The target was the RNA polymerase sigma factor 70 region 4 type 2 domain-containing protein of Sphingobium phenoxybenzoativorans, possibly as a single domain: MSRPPHPALTPERLEQALGSIDPTSARVFHLHAVEGHDYGAISRITGLSMQEVERHLAKALAALARALEDPSS

The starting binder was a 113-residue nanobody, numbered sequentially rather than by an antibody scheme: DVQLQASGGGSVQAGGSLRLSCVASQNTSLIFRIGWYRQVPGSQRERVALIKLFGTEYAGSVEGRFTISRDNAKNSIYLQMNNLKPEDSAVYYCRATRKYGYWGQGTQVTVSS

The two are predicted to dock like this:
């Protein structure tokens, strides 16, 4: 398996990053990144507006970006 | 959203190899699901290979022959296709799912016996 150029994202680091944010943002991330739903599908599944889906996903991605760049966290 | 452009298709004899490339308009490091799909006219698109958050997945018909890989420094995704068969002939597309899916133009692969 090829490795990413950043420190590897592991299930443990993912869970830690998502545990640091609200459950709705974590759920939106899971629907998108794990289950592969686009924003429209997530909106339908969760009842959130498209704008709310974008906001929650941005929060999750920011938490993940921080976790990927800080190996001591 | 991310625009993806596939290239590297062409004609080869059965048993040959090709490497397809897909270049993204934006940084691919935070794209957690990205893959290659193929379509023959009159059929539904078939997912061929997928990079997931944890691991990769292949269609059974290509497992062991095709390899998907990713080079985030070049914002590129690749499909190495070995031991090609006539039934692999199709238009190949790359796709990442973000706000909306964009299929773009594919690249034709033609394998002759």
């Amino acid at each position: 398996m090829s490795r990413p150029p950043h420190p590897a994202l592991t299930p443990e680091r993912l869970e830690q990053a998502l545990g640091s944010i609200d459950p709705t943002s974590a759920r939106v991330f899971h629907l998108h990144a794990v289950e592969g739903h686009d924003y429209g599908a997530i909106s339908r599944i969760t009842g959130l507006s498209m704008q709310e889906v974008e906001r929650h996903l941005a929060k999750a991605l920011a938490a993940l970006a921080r976790a990927l760049e800080d190996p001591s966290s | 959203d991310v625009q993806l452009q596939a290239s590297g298709g062409g004609s080869v004899q059965a048993g040959g190899s090709l490497r397809l490339s897909c270049v993204a308009s934006q940084n691919t490091s935070l794209i957690f699901r990205i893959g290659w799909y193929r379509q023959v006219p009159g059929s539904q698109r078939e997912r061929v290979a997928l990079i997931k958050l944890f691991g990769t997945e292949y269609a059974g018909s290509v497992e062991g022959r095709f390899t998907i890989s990713r080079d985030n420094a070049k914002n590129s995704i690749y499909l190495q296709m070995n031991n090609l068969k006539p039934e692999d002939s199709a238009v190949y597309y790359c796709r990442a799912t973000r706000k909306y899916g964009y299929w773009g133009q594919g690249t034709q692969v033609t394998v002759s016996s």

The site spanned several target helices and their adjoining loops. The binder's CDR1 lay against target F29, A33 to G36, L61 and L64, its CDR2 against target L9 to L14, and its CDR3 against target D38, Y39, M50 and E54. All structures and binding effects described here were computed, not measured.

The first design combined F54→L and T56→L in CDR2. Binder F54 had rested on target L9, T10, P11 and L14, while T56 had no stable contact. In the prediction, the pair seemed to diminish affinity. No reliable pose emerged, so lost aromatic packing was only a possible cause.

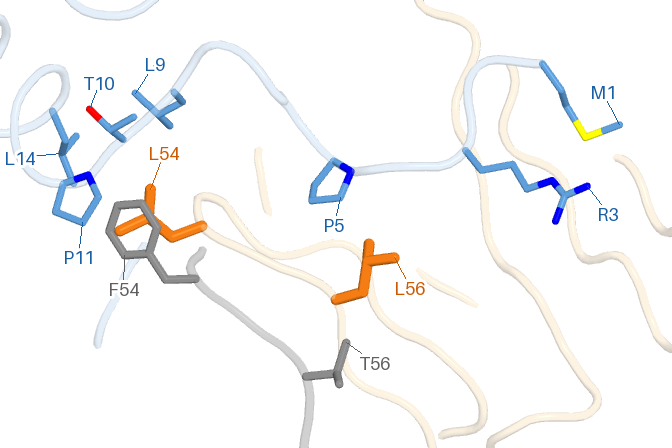
F54→L and T56→L near target L9, T10, P11 and L14, with old side chains gray, new ones orange and target residues blue. In every panel, a dashed line is a polar contact in that particular model; a bond that most other predictions lack is treated as absent in the text.

The next design paired F32→I with R98→F. Binder F32 had nestled against target F29, A33, L61 and L64, and R98 had grazed target H32, D38 and Y39. In this variant, the predicted interaction was weakened. The binder could not be placed with confidence, and neither substitution could be blamed alone.

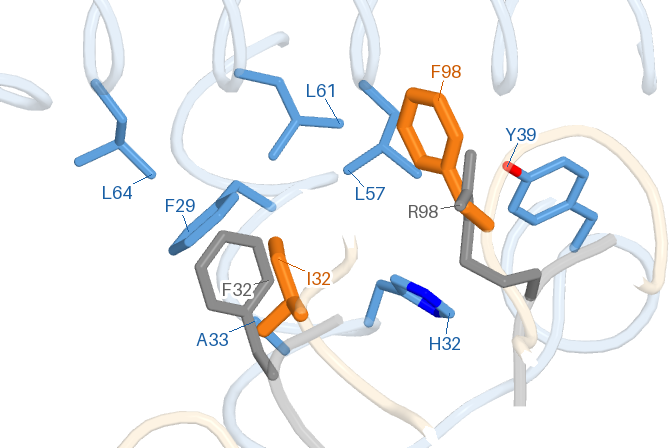
F32→I and R98→F with target F29, H32, A33, Y39, L61 and L64.

G101→N, again made on the starting binder, replaced a CDR3 glycine with no lasting target contact. The computed result was that binding improved greatly, and this design became the current lead. N101 hydrogen-bonded to target D38, and binder F32 gained packing against target H32. A short polar side chain probably gave the carboxylate a partner that glycine could not supply.

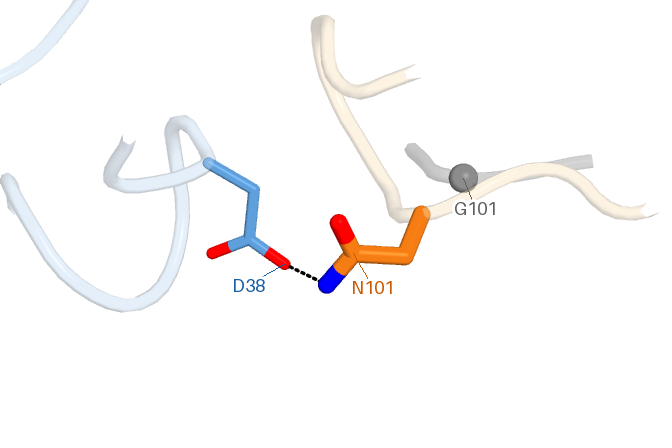
G101→N with target D38.

T97→N altered a CDR3 threonine that lay against target D38. Here the substitution sharply lowered predicted binding. N97 hydrogen-bonded to the backbone of target G36, but binder R98 and K99 lost their backbone hydrogen bonds with target Y39, and binder F32 lost contact with target H32. The new bond may have drawn the loop out of register.

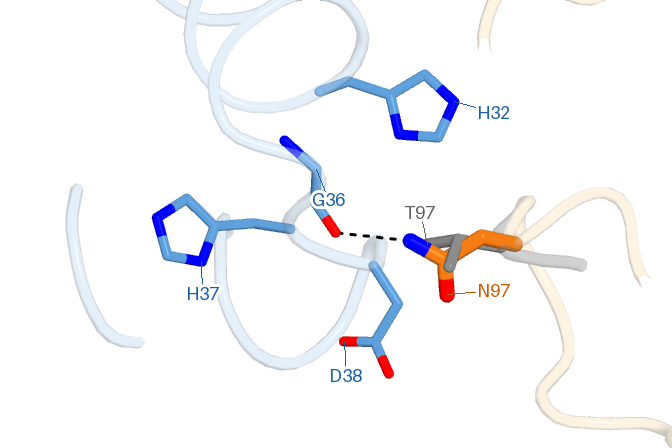
T97→N with target H32, G36, H37 and D38.

F32→V and L53→I came together. In the current lead, F32 touched target F29, H32, A33 and L61, and L53 touched target L9 and A33. With both present, the binder's hold was expected to loosen greatly. V32 reached only target A33, while I53 met target L9, F29 and L64. Valine probably underfilled the ring's space, although its effect was not isolated.

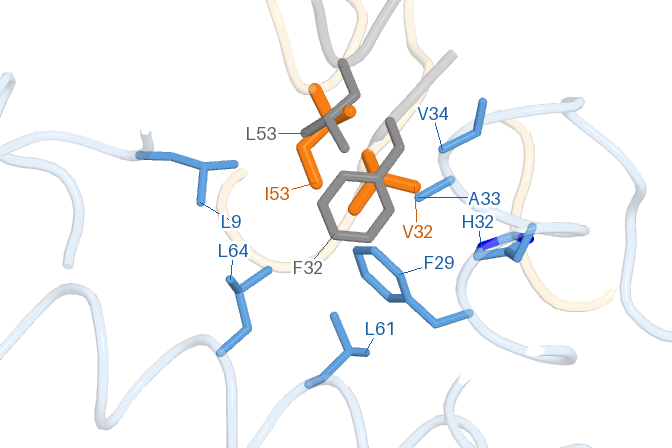
F32→V and L53→I with target L9, F29, H32, A33, L61 and L64.

K99→R replaced a CDR3 lysine that lay along target Y39 and M50, bonded backbone to backbone with Y39 and formed a salt bridge with target E54. It seemed to leave modelled affinity intact. Arginine, also long and cationic, kept all these contacts, although binder R33 lost its hydrogen bond to target V34.

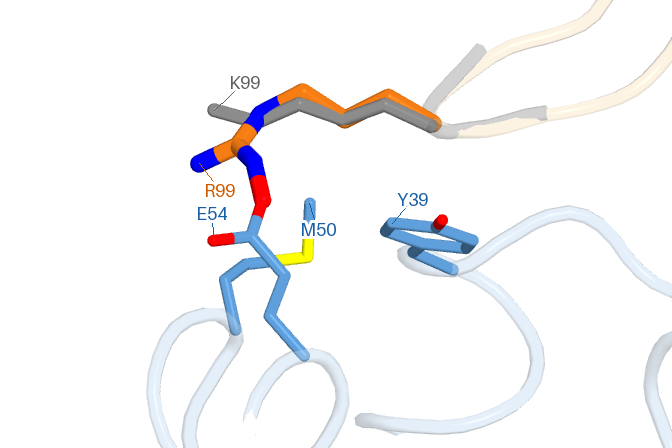
K99→R with target Y39, M50 and E54.

R33→H in CDR1 was combined with R98→K in CDR3. R33 had hydrogen-bonded to the backbone of target V34 and touched target G36, while R98 had held target Y39 through backbone pairing and a further hydrogen bond. In this variant, the predicted interaction was strengthened, and both substitutions joined N101 in the current lead. Binder H33 bonded to the backbones of target A33 and V34 and still touched G36. K98 kept the backbone pairing and now packed against target Y39. The compact imidazole may have suited the exposed backbone better, but either substitution could have produced the gain.

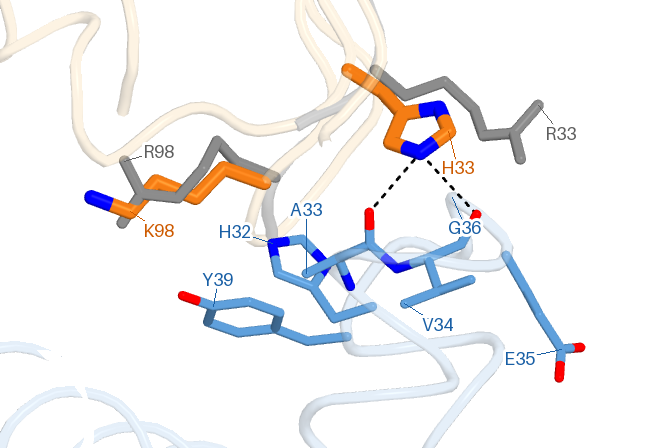
R33→H and R98→K with target A33, V34, G36 and Y39.

K99→R was then made on this new lead, where the lysine still engaged target Y39, M50 and E54. The prediction was that binding held steady. Arginine again reproduced the backbone bond, packing and salt bridge, suggesting that the two cations were interchangeable. The lead kept lysine.

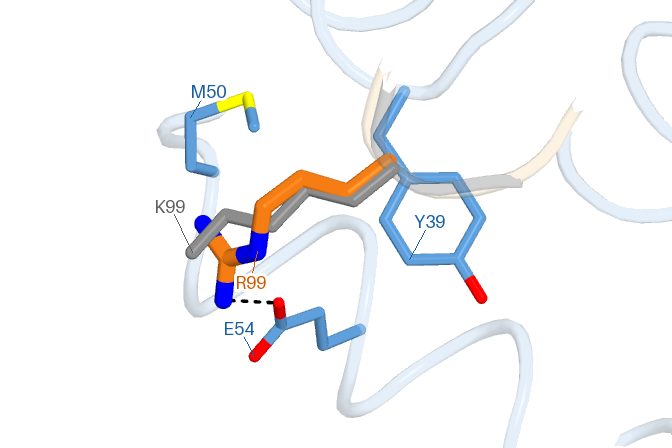
K99→R beside target Y39, M50 and E54.

K99→W put an aromatic ring in place of the same lysine, the salt-bridge partner of target E54. Here the substitution greatly lowered computed binding. Tryptophan kept the backbone bond and lay against target Y39, M50 and E54, but the salt bridge was gone. Given the tolerance for arginine, positive charge appeared to matter in a way that packing could not replace.

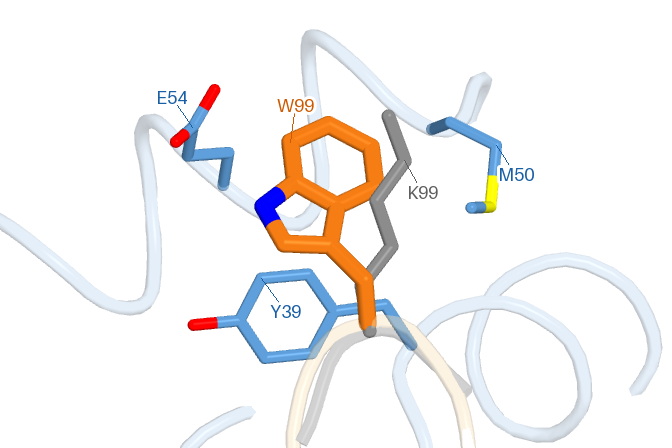
K99→W with target Y39, M50 and E54.

G55→Q and N101→H changed a CDR2 glycine without stable contacts and the asparagine bonded to target D38. With both present, the binder's grip was expected to hold, and the lead was unchanged. Q55 found no steady partner, while H101 packed against target D38. Close contact from a compact polar ring may have stood in for the hydrogen bond.

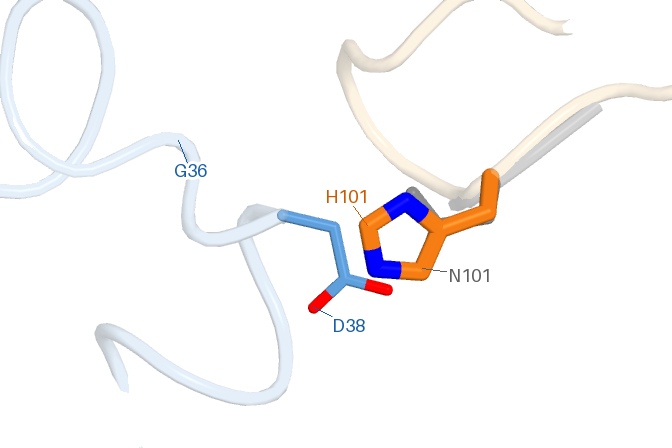
N101→H with target G36 and D38.

G55→Y, at the same noncontacting glycine, seemed to diminish predicted affinity. The tyrosine only brushed target S2, P4 and P5, which did not explain the loss. Since glutamine had been tolerated, a bulky ring may have been harder for the loop to accommodate.

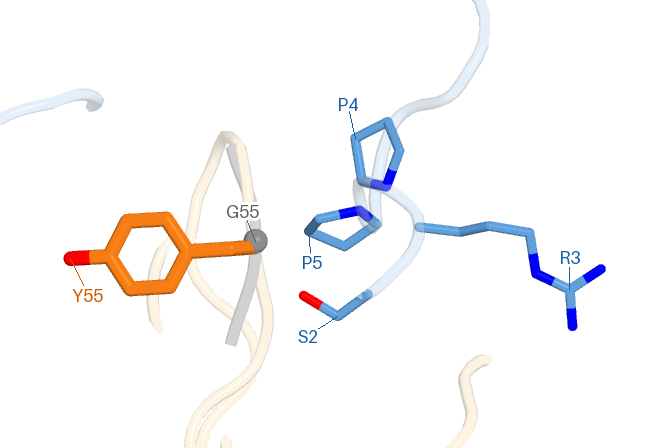
G55→Y with target S2, R3, P4 and P5.

F32→L was paired with T56→S. F32 had contacted target F29, H32, A33 and L61, whereas T56 had no regular partner. In this variant, the modelled interaction was much weakened. L32 retained only target F29 and A33, and S56 remained unengaged. Binder H33 gained packing on target A33 but lost its bond to target V34, and binder L53 parted from target A33. Removing the ring plausibly unsettled its neighbours, though a contribution from S56 could not be excluded.

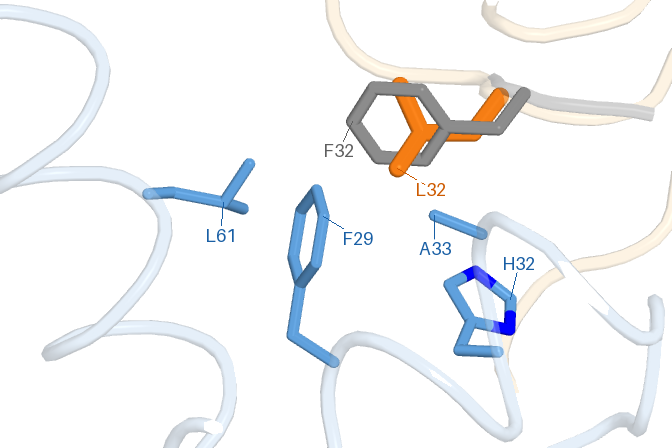
F32→L with target F29, H32, A33 and L61.

L30→D accompanied K99→R. L30 in CDR1 had no persistent contact, while K99 engaged target Y39, M50 and E54. The computed result was that binding stayed about level, and neither substitution was carried forward. D30 remained out of steady contact and R99 preserved the lysine's interactions, which probably explained the tolerance.

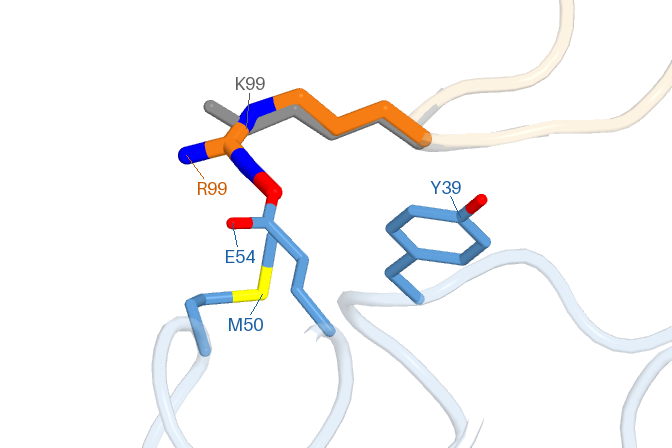
K99→R alongside target Y39, M50 and E54.

N101→K replaced the asparagine that hydrogen-bonded to target D38. Here predicted binding fell steeply. Despite its complementary charge, the lysine scarcely met D38, and binder K99 lost its backbone bond with target Y39. The long, flexible side chain apparently fitted poorly where asparagine and histidine had sat well.

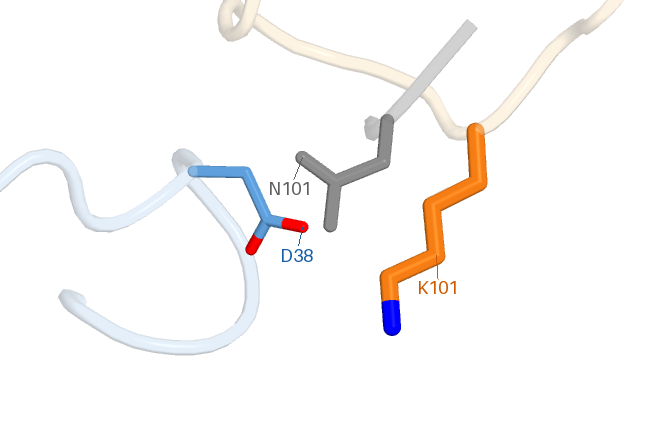
N101→K with target D38.

K98→L and K99→L replaced two lysines that packed and paired backbones with target Y39, the second also contacting target M50 and E54. With both leucines present, the binder's hold was predicted to loosen greatly. No dependable pose was obtained. Loss of the salt bridge was a plausible contributor, as with tryptophan, but the two effects could not be separated.

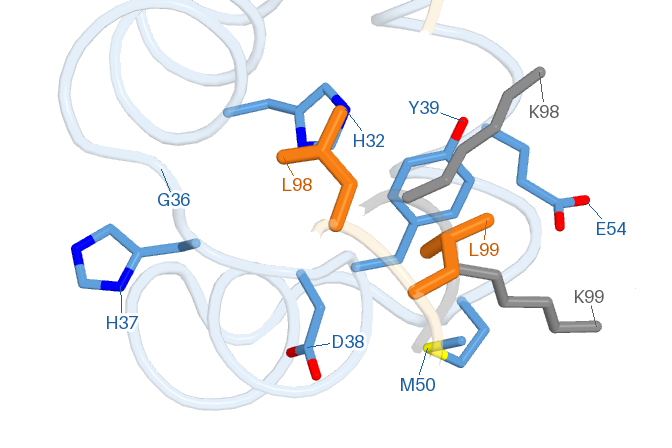
K98→L and K99→L, laid onto the earlier design's pose, with target D38, Y39, M50 and E54.

G55→A added a methyl group where the binder had no stable contact. It seemed to leave computed affinity intact, and the lead kept glycine. Alanine was likewise unengaged, suggesting that the loop did not strictly need glycine's flexibility.

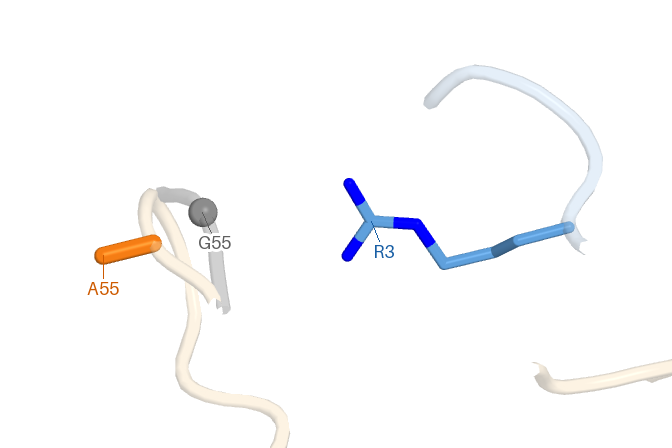
G55→A with target R3.

F32→V and G55→W replaced the ring that met target F29, H32, A33 and L61, together with the unengaged glycine. In this variant, the predicted interaction was greatly weakened. V32 touched only target H32 and A33, and W55 made no lasting contact. Binder H33 again traded its bond to target V34 for packing on target A33, which binder L53 no longer touched. Both the smaller residue at 32 and the bulk at 55 may have contributed.

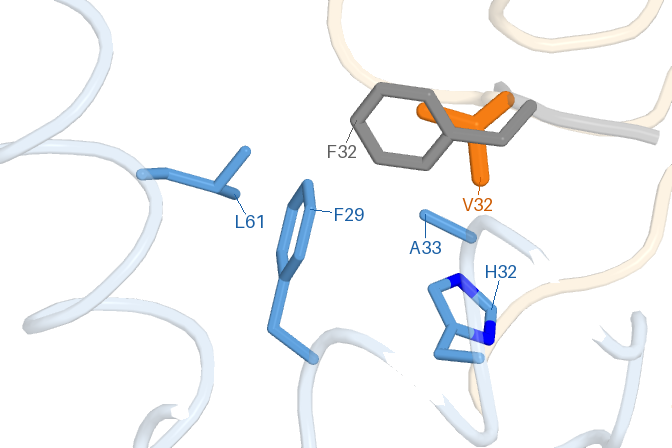
F32→V with target F29, H32, A33 and L61.

The best design overall carried R33→H, R98→K and G101→N and was predicted to bind far better than the start, with moderate confidence in its modelled interface. Its sequence was: DVQLQASGGGSVQAGGSLRLSCVASQNTSLIFHIGWYRQVPGSQRERVALIKLFGTEYAGSVEGRFTISRDNAKNSIYLQMNNLKPEDSAVYYCRATKKYNYWGQGTQVTVSS

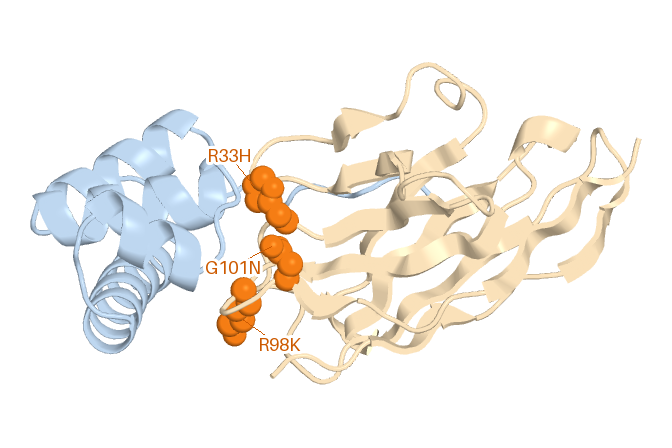
The final complex, with the target pale blue, the binder pale orange and side chains that differ from the start as orange spheres.

Taken together, the predictions favored a binder with hydrophobic packing from CDR1 and CDR2 and a closely fitted polar CDR3. They favored phenylalanine at binder position 32, against target F29, H32, A33 and L61, with binder L53 and F54 covering the patch around target L9. Every design that shrank either ring fared worse, although each carried a second substitution. Histidine at binder 33, bonded to the target backbone at A33 and V34, was favored jointly with lysine at 98.

In CDR3, the predictions favored threonine at 97, backbone pairing of 98 and 99 with target Y39, lysine or arginine at 99 facing target E54, and a compact polar residue at 101, asparagine or perhaps histidine, against target D38. Binder positions 30 and 55 allowed some variation. The changes they disfavored were a large aromatic residue at 55, loss of the charge at 99, and substitutions such as asparagine at 97 or lysine at 101 that offered a plausible local interaction but disturbed the backbone pairing with target Y39.